An isoleucine on a β-strand, with lysines scattered over the surrounding surface, marks the site studied here on a STAS/SEC14 domain-containing protein from Flavobacteriaceae. The binder is an 81-residue miniprotein. Every structure and binding outcome below is a computed prediction, and none is an experimental measurement.

Target sequence: MSKHVILDFAKITIQECFMIEEINKGVHLTPKHHKTLGKVCSKYFSSTPFIIISHRINSYSVDPIVHKKASENKNLMGFAVVASAPVARANAELEKLFLKKPFEIFETLNEAILWGEEIINTSSDTAT

Starting binder: MSAKEILIKKLKKALKYGLISKKTKEAFEELLEAHDVEIKVDEDGNFSFIAPDDVSEKAIEFLQELLAVIKELKKKEEEEQ

Predicted structure:
């Protein structure tokens, strides 16, 4: 069920409703990278609600426009950041300003998964 | 020409430029043969891999190293044009 997509700037794990992103050390995420990640999203989640988990195991930076573009994806239900270092958490708070979706910051991957499952299940429960 | 055939040609060129050893090239080729890994190349010449869940963490790290070699090769090719 899980798959790994290995890119020259990231490793992506596709698992159930999750797209778990691990960006390589020292990368600056740009609109070009977002286009590539968008193709991955389209392949696995083209009509399915999903959650992105940014698993911040390496230091990297993000062009804020990437988050604004991600807000346009109707199937993206939430964005979680997993980071334990205080500086990494503070940086994620600044990124939150640019995404027009539920955005939360966690210390562990398990917390992010539980949060994402709750969002997906609640969305499914309210449909009539 | 398949994405795999293109990648193998790039590895031969990387060896010629001294970016990898013959032993390393053979290890990359063995990796690509031993695993059910899908090889993609985009319109800009960027390679990526889709690996099933049963591919080991070490194999994934080696695939990332292979991509780093291809990136270095592109840089070398641009410098020589």
């Amino acid at each position: 069920m899980s798959k790994h997509v290995i890119l020259d700037f990231a490793k992506i794990t596709i698992q159930e409703c999750f797209m778990i992103e691990e960006i390589n050390k020292g990368v600056h995420l740009t609109p070009k990278h977002h286009k590539t990640l968008g193709k991955v999203c389209s392949k696995y989640f083209s009509s399915t609600p999903f959650i992105i988990i940014s698993h911040r195991i390496n230091s990297y930076s993000v062009d804020p426009i990437v988050h604004k573009k991600a807000s346009e994806n109707k199937n993206l239900m939430g964005f979680a950041v997993v980071a334990s270092a205080p500086v990494a958490r503070a940086n994620a708070e600044l990124e939150k300003l640019f995404l027009k979706k539920p955005f939360e910051i966690f210390e562990t991957l398990n917390e992010a998964i539980l949060w994402g499952e709750e969002i997906i299940n609640t969305s499914s429960d309210t449909a009539t | 020409m398949s994405a795999k055939e293109i990648l193998i040609k790039k590895l031969k060129k990387a060896l010629k430029y001294g970016l990898i050893s013959k032993k390393t090239k053979e290890a990359f080729e063995e990796l690509l043969e031993a695993h059910d890994v899908e090889i993609k190349v985009d319109e800009d010449g960027n390679f990526s891999f889709i690996a099933p869940d049963d591919v080991s963490e070490k194999a994934i790290e080696f695939l990332q190293e292979l991509l780093a070699v291809i990136k270095e090769l592109k840089k070398k090719e641009e410098e020589e044009q």

That isoleucine is the target's I6. The binder's second strand pairs with the target's strand, F49 making a backbone hydrogen bond to I6 and A51 one to H4. From the binder's third helix, I60, L63 and L67 pack against I6. Each variant is compared with the parent, the best design so far, which is initially the starting binder.

In the D53E+Q64N variant, the binder's predicted hold on the target is weaker. In the loop after the pairing strand, E53 keeps the aspartate's contacts with target S2 and adds a hydrogen bond. On the third helix, Q64 grazed the target's I6, K11 and N24, while N64 grazes I6 and L7. The shorter amide may lack reach, but the swaps are not separated.

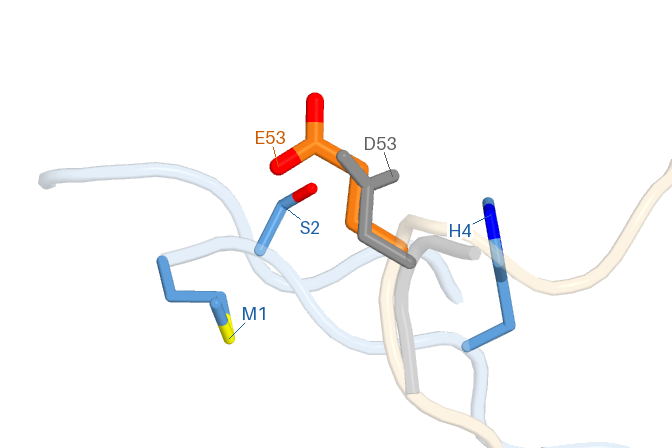
D53E beside target M1, S2 and H4, with the old side chain gray, the new one orange and target residues blue. The close-ups each come from a single predicted structure, whose polar contacts are dashed; the text follows the consensus of the predictions, so the two can differ.

For the A68V variant, predicted affinity stays level with the parent's. This helix position had no steady contact, and valine only brushes target D8. Binder Q64 gains hydrogen bonds to target A10 and N24 while binder D53 loses its backbone bond to S2, changes that may offset each other.

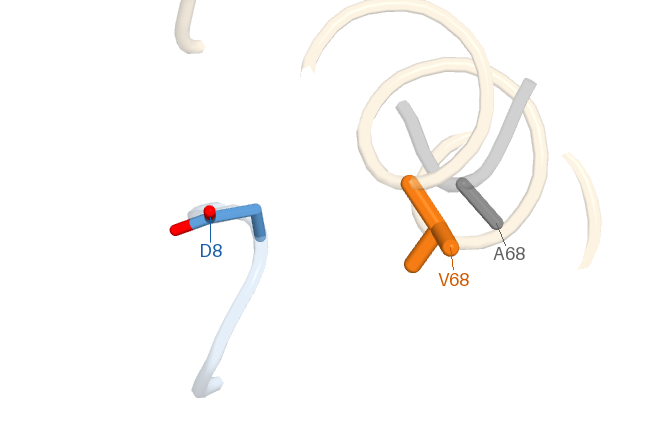
A68V near target D8.

Introduced into the binder, I50V+D53N gives a computed affinity that is essentially conserved. On the pairing strand, valine rests against target K3 as isoleucine did, and N53 keeps the backbone bond and packing with target S2. Neither the extra carbon nor the negative charge seems necessary.

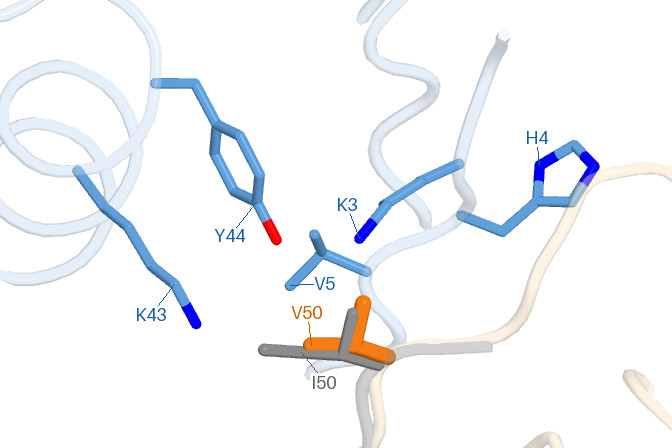
I50V with target K3, H4, V5, K43 and Y44.

The predicted effect of S48L+L67E is that binding gets much weaker. The model cannot place this variant reliably. In the parent, strand residue S48 skims the target's I6 and L7, and L67 packs on I6, L7 and D8. Glutamate would put a negative charge against hydrophobic groups and beside an aspartate, a plausible cause, though leucine might also crowd the strand.

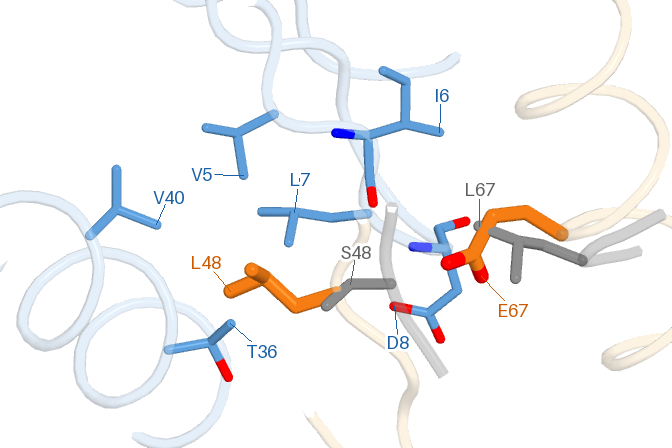
S48L+L67E with target V5, I6, L7, D8, T36 and V40.

In this binder, D53N alone does not appreciably alter predicted binding. Asparagine still lies against target S2, with another hydrogen bond replacing the one between backbones. This supports the inference that the loop can do without the charge.

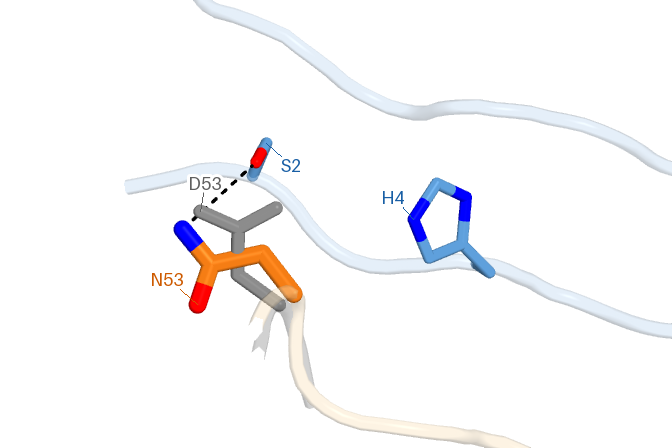
D53N beside target S2 and H4.

Carrying Q64K+L67A, the binder is impaired in predicted binding. K64 packs on target K11, bringing like charges together. A67 still meets target D8 but no longer reaches I6 or L7, probably leaving the hydrophobic patch less covered. A new salt bridge from binder E38 to target K43 and packing of binder I50 on target V5 do not compensate.

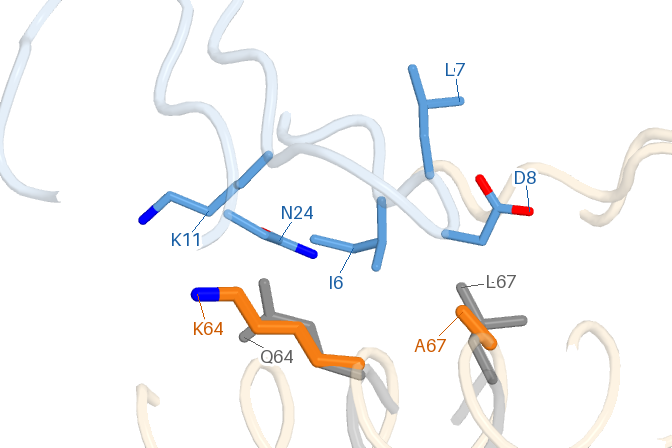
Q64K+L67A with target I6, L7, D8, K11 and N24.

In the D53R+L63R variant, the modelled hold on the target is far weaker. No dependable complex emerges. The parent's D53 lies against target S2 and its L63 against I6. Burying arginine against isoleucine should be costly, and added positive charge may suit this lysine-rich surface poorly, but either swap could be responsible.

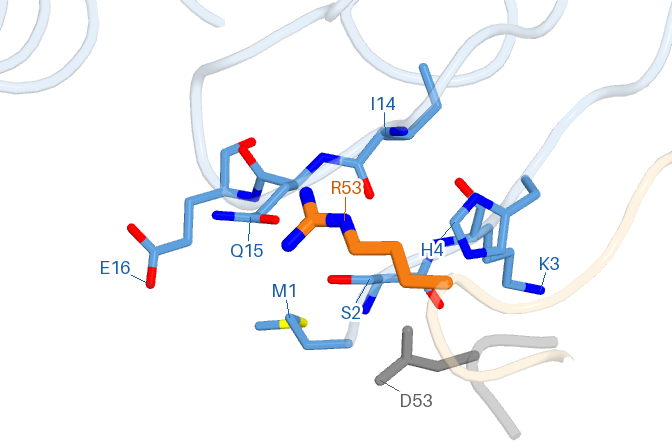
D53R, with the variant laid onto the parent's pose, near target M1, S2, K3, H4, I14, Q15 and E16.

For the A51Q variant, predicted affinity falls sharply. The binding arrangement becomes uncertain. A51 bonds to target H4 through its backbone, which glutamine could also do, so the likelier difficulty is fitting a longer, polar side chain beside the paired strands.

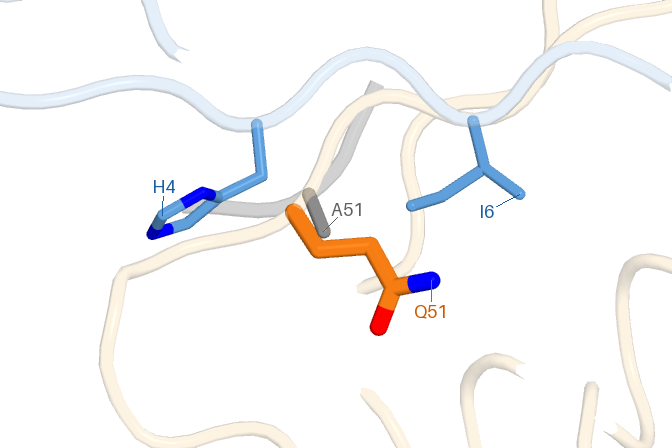
A51Q beside target H4 and I6.

Introduced together, A51Q+L63M give a predicted affinity that is compromised. Here Q51 does keep the backbone bond to target H4, and M63 packs on I6 as leucine did. The binder's D42 and D44 gain salt bridges to target K39 and K35 respectively, but its D53 leaves S2 and its I60 leaves H4. The loss is smaller than with A51Q alone, perhaps because flexible methionine helps accommodate the glutamine.

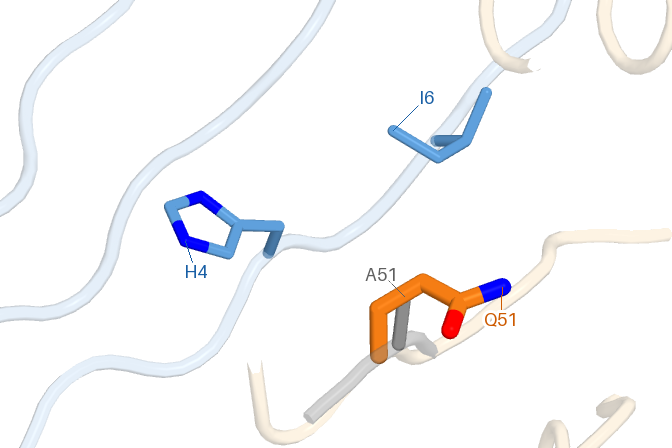
A51Q, from the A51Q+L63M variant, beside target H4 and I6.

The expected effect of K10N is that binding gets neither stronger nor weaker. This position on the binder's first helix has no steady contact with the target as either residue.

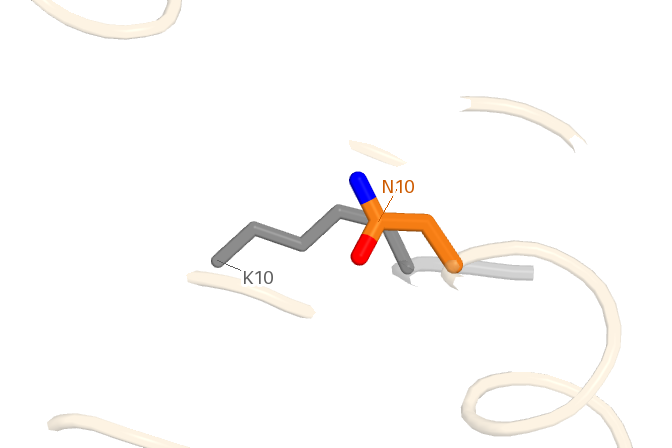
K10N, with no target residue close enough to be drawn.

In this binder, E57D+L63F boosts predicted binding. E57, on the third helix, had no steady partner, whereas the shorter D57 forms a salt bridge with target K11. F63 packs on target I6, presumably offering a broader hydrophobic face than leucine. Elsewhere, binder Q64 gains hydrogen bonds to the backbone of target L7 and A10, and binder D42 pairs with target K39, although D53 loses its backbone bond to S2. The credit cannot be divided, and both swaps enter the new parent.

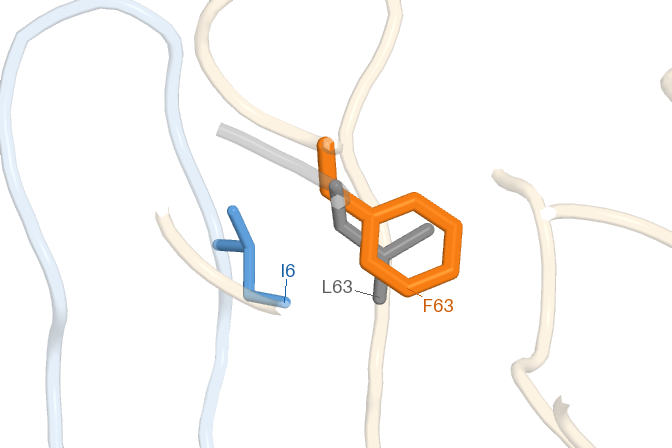
L63F beside target I6.

Carrying I60T+L67T, the binder is about unchanged in predicted binding. Of the target's H4, I6 and K11, which I60 touched, T60 retains only K11. T67 gives up I6 and L7 and merely brushes D8. The salt bridges from binder D42 and D57 go, as does Q64's bond to A10. New contacts from binder I50 to target V5 and binder D54 to target H4 may compensate, but the contacts do not fully explain this tolerance.

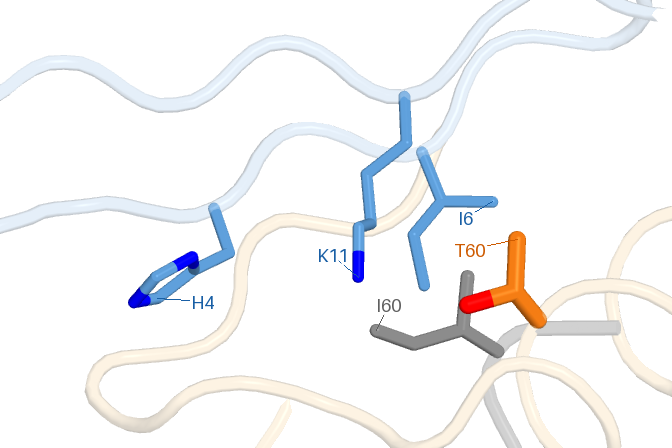
I60T with target H4, I6 and K11.

In the D53V+Q64V variant, the predicted hold on the target is much weaker. V53 packs on target S2, where aspartate made only light contact. The parent's Q64 packs on target I6 and hydrogen-bonds to N24 and the backbone of L7 and A10; valine's side chain cannot form such bonds and scarcely reaches I6. Salt bridges from binder D42, D57 and K71 also vanish. Losing the glutamine is the likelier cause, though it is not tested alone.

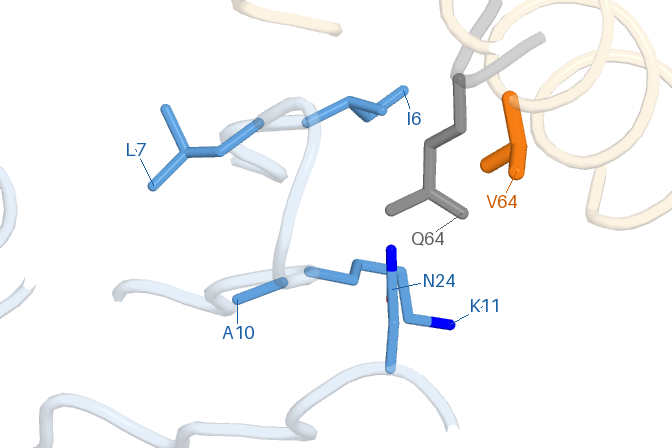
Q64V with target I6, L7, A10, K11 and N24.

For the E43M+L67M variant, computed affinity falls. M67 keeps leucine's contacts with target I6, L7 and D8. In a binder loop, however, M43 forfeits the glutamate's salt bridge to target K39, and neighbouring D42 loses its own. This suggests that the charge pairing matters, although methionine may also fit less well at position 67.

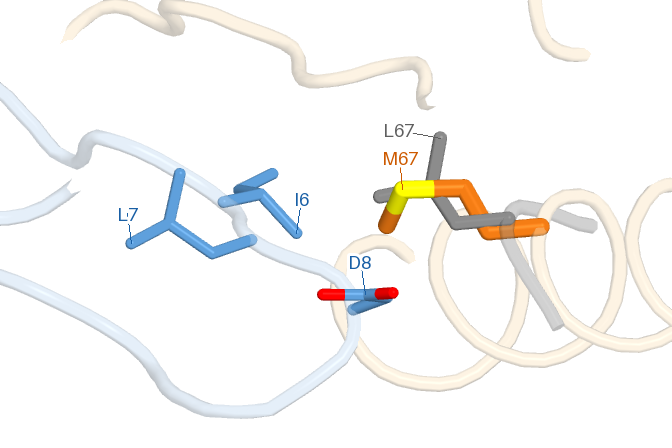
L67M with target I6, L7 and D8.

Introduced into the binder, I60V gives a predicted affinity that is improved. Valine keeps the packing on target I6 and K11 but releases H4. That histidine now packs against binder V55 and hydrogen-bonds to the backbone of binder D53. Trimming one carbon apparently lets the loop settle around H4 while preserving hydrophobic contact with I6, which threonine lost. This variant becomes the parent.

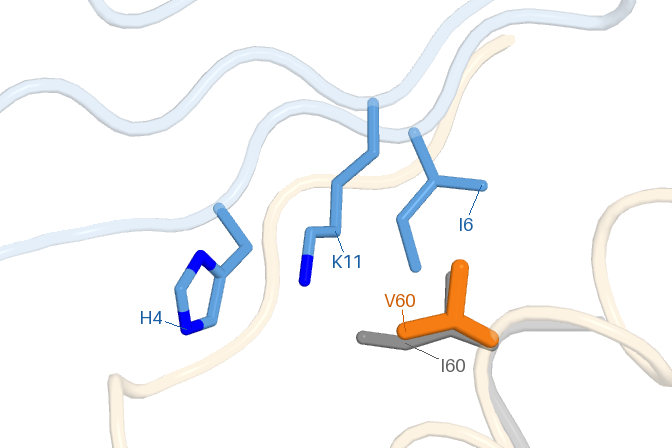
I60V with target H4, I6 and K11.

The predicted effect of D42Q+Q64M is that binding gets far weaker. On the binder's first strand, Q42 trades the salt bridge with target K39 for glancing contact with L7 and T36. M64 loses the hydrogen bonds to the target backbone and only skims I6 and N24, suggesting that length cannot replace the amide. The binder's D44, I50 and D53 also lose contacts with target K39, K3 and H4, respectively. Both swaps remove polar anchors, so neither can take sole blame.

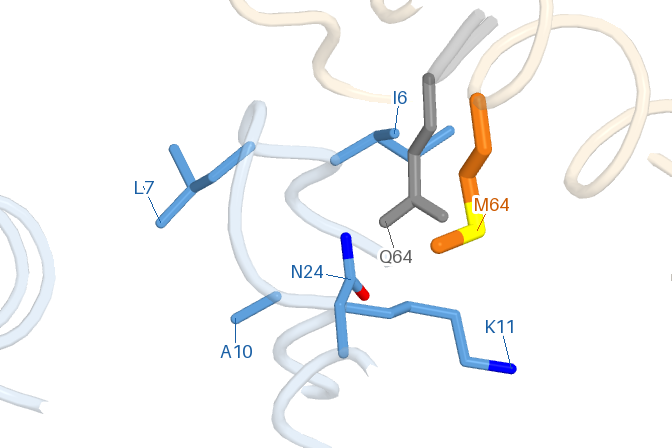
Q64M with target I6, L7, A10, K11 and N24.

In this binder, V55I+E79A leaves predicted binding about where it was. Isoleucine in the loop packs on target H4 just as valine did. Position 79, near the end of the third helix, has no steady contact before or after.

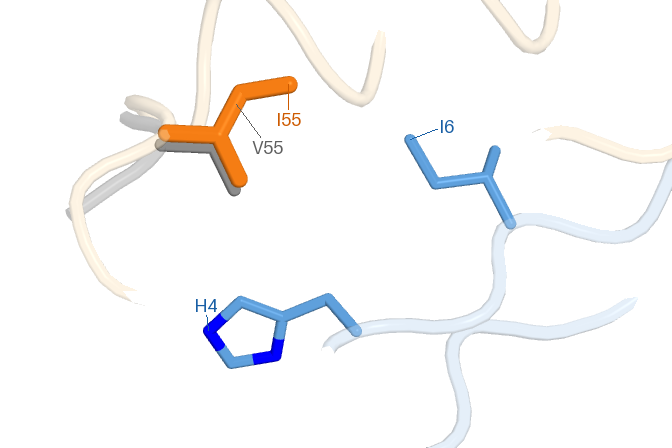
V55I beside target H4 and I6.

Carrying K40V+D53E, the binder is improved in predicted binding. K40, on the binder's first strand, sat close to target K43, and valine removes that like-charge pairing while making only slight contact. E53 keeps the backbone hydrogen bond to target H4 but loses the packing on S2. Relief of repulsion is the more natural explanation, though no variant isolates it. Both swaps are kept.

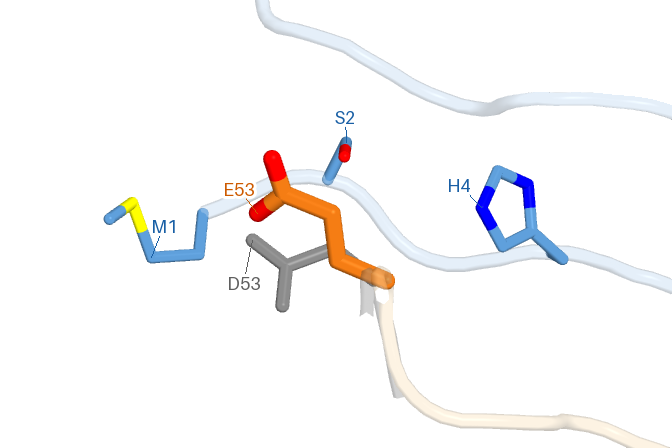
D53E beside target M1, S2 and H4.

This variant is the best overall, combining K40V+D53E+E57D+I60V+L63F. Its interface is modelled with confidence, and its predicted binding is far stronger than the starting binder's.

Final binder: MSAKEILIKKLKKALKYGLISKKTKEAFEELLEAHDVEIVVDEDGNFSFIAPEDVSDKAVEFFQELLAVIKELKKKEEEEQ

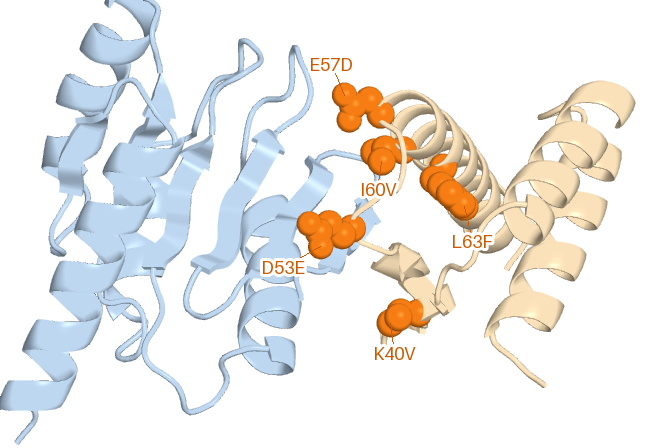
The final complex, with the target pale blue, the binder pale orange and side chains that differ from the start shown as orange spheres.

Against this target, the predictions favor a binder that pairs its backbone with H4 and I6 through positions 49 and 51, with a small side chain at 51. They favor hydrophobic cover for target I6 from binder F49, V60, F63 and L67, with valine preferred to isoleucine at 60. Glutamine at 64 suits the target's N24 and the backbone of L7 and A10; every replacement fares worse, though always alongside another swap.

Around this core, the models favor complementary charges: binder D42, E43 and D44 facing target K39, binder E38 facing target K43, D57 facing K11, and K71 facing D8. Binder positions 50 and 55 accept valine or isoleucine, and 53 accommodates aspartate, asparagine or, in the final design, glutamate. The predictions argue against glutamine at 51 and, less directly, against charged side chains at 63 or 67, neutralizing the acidic residues near target K39, and placing a lysine opposite one of the target's own.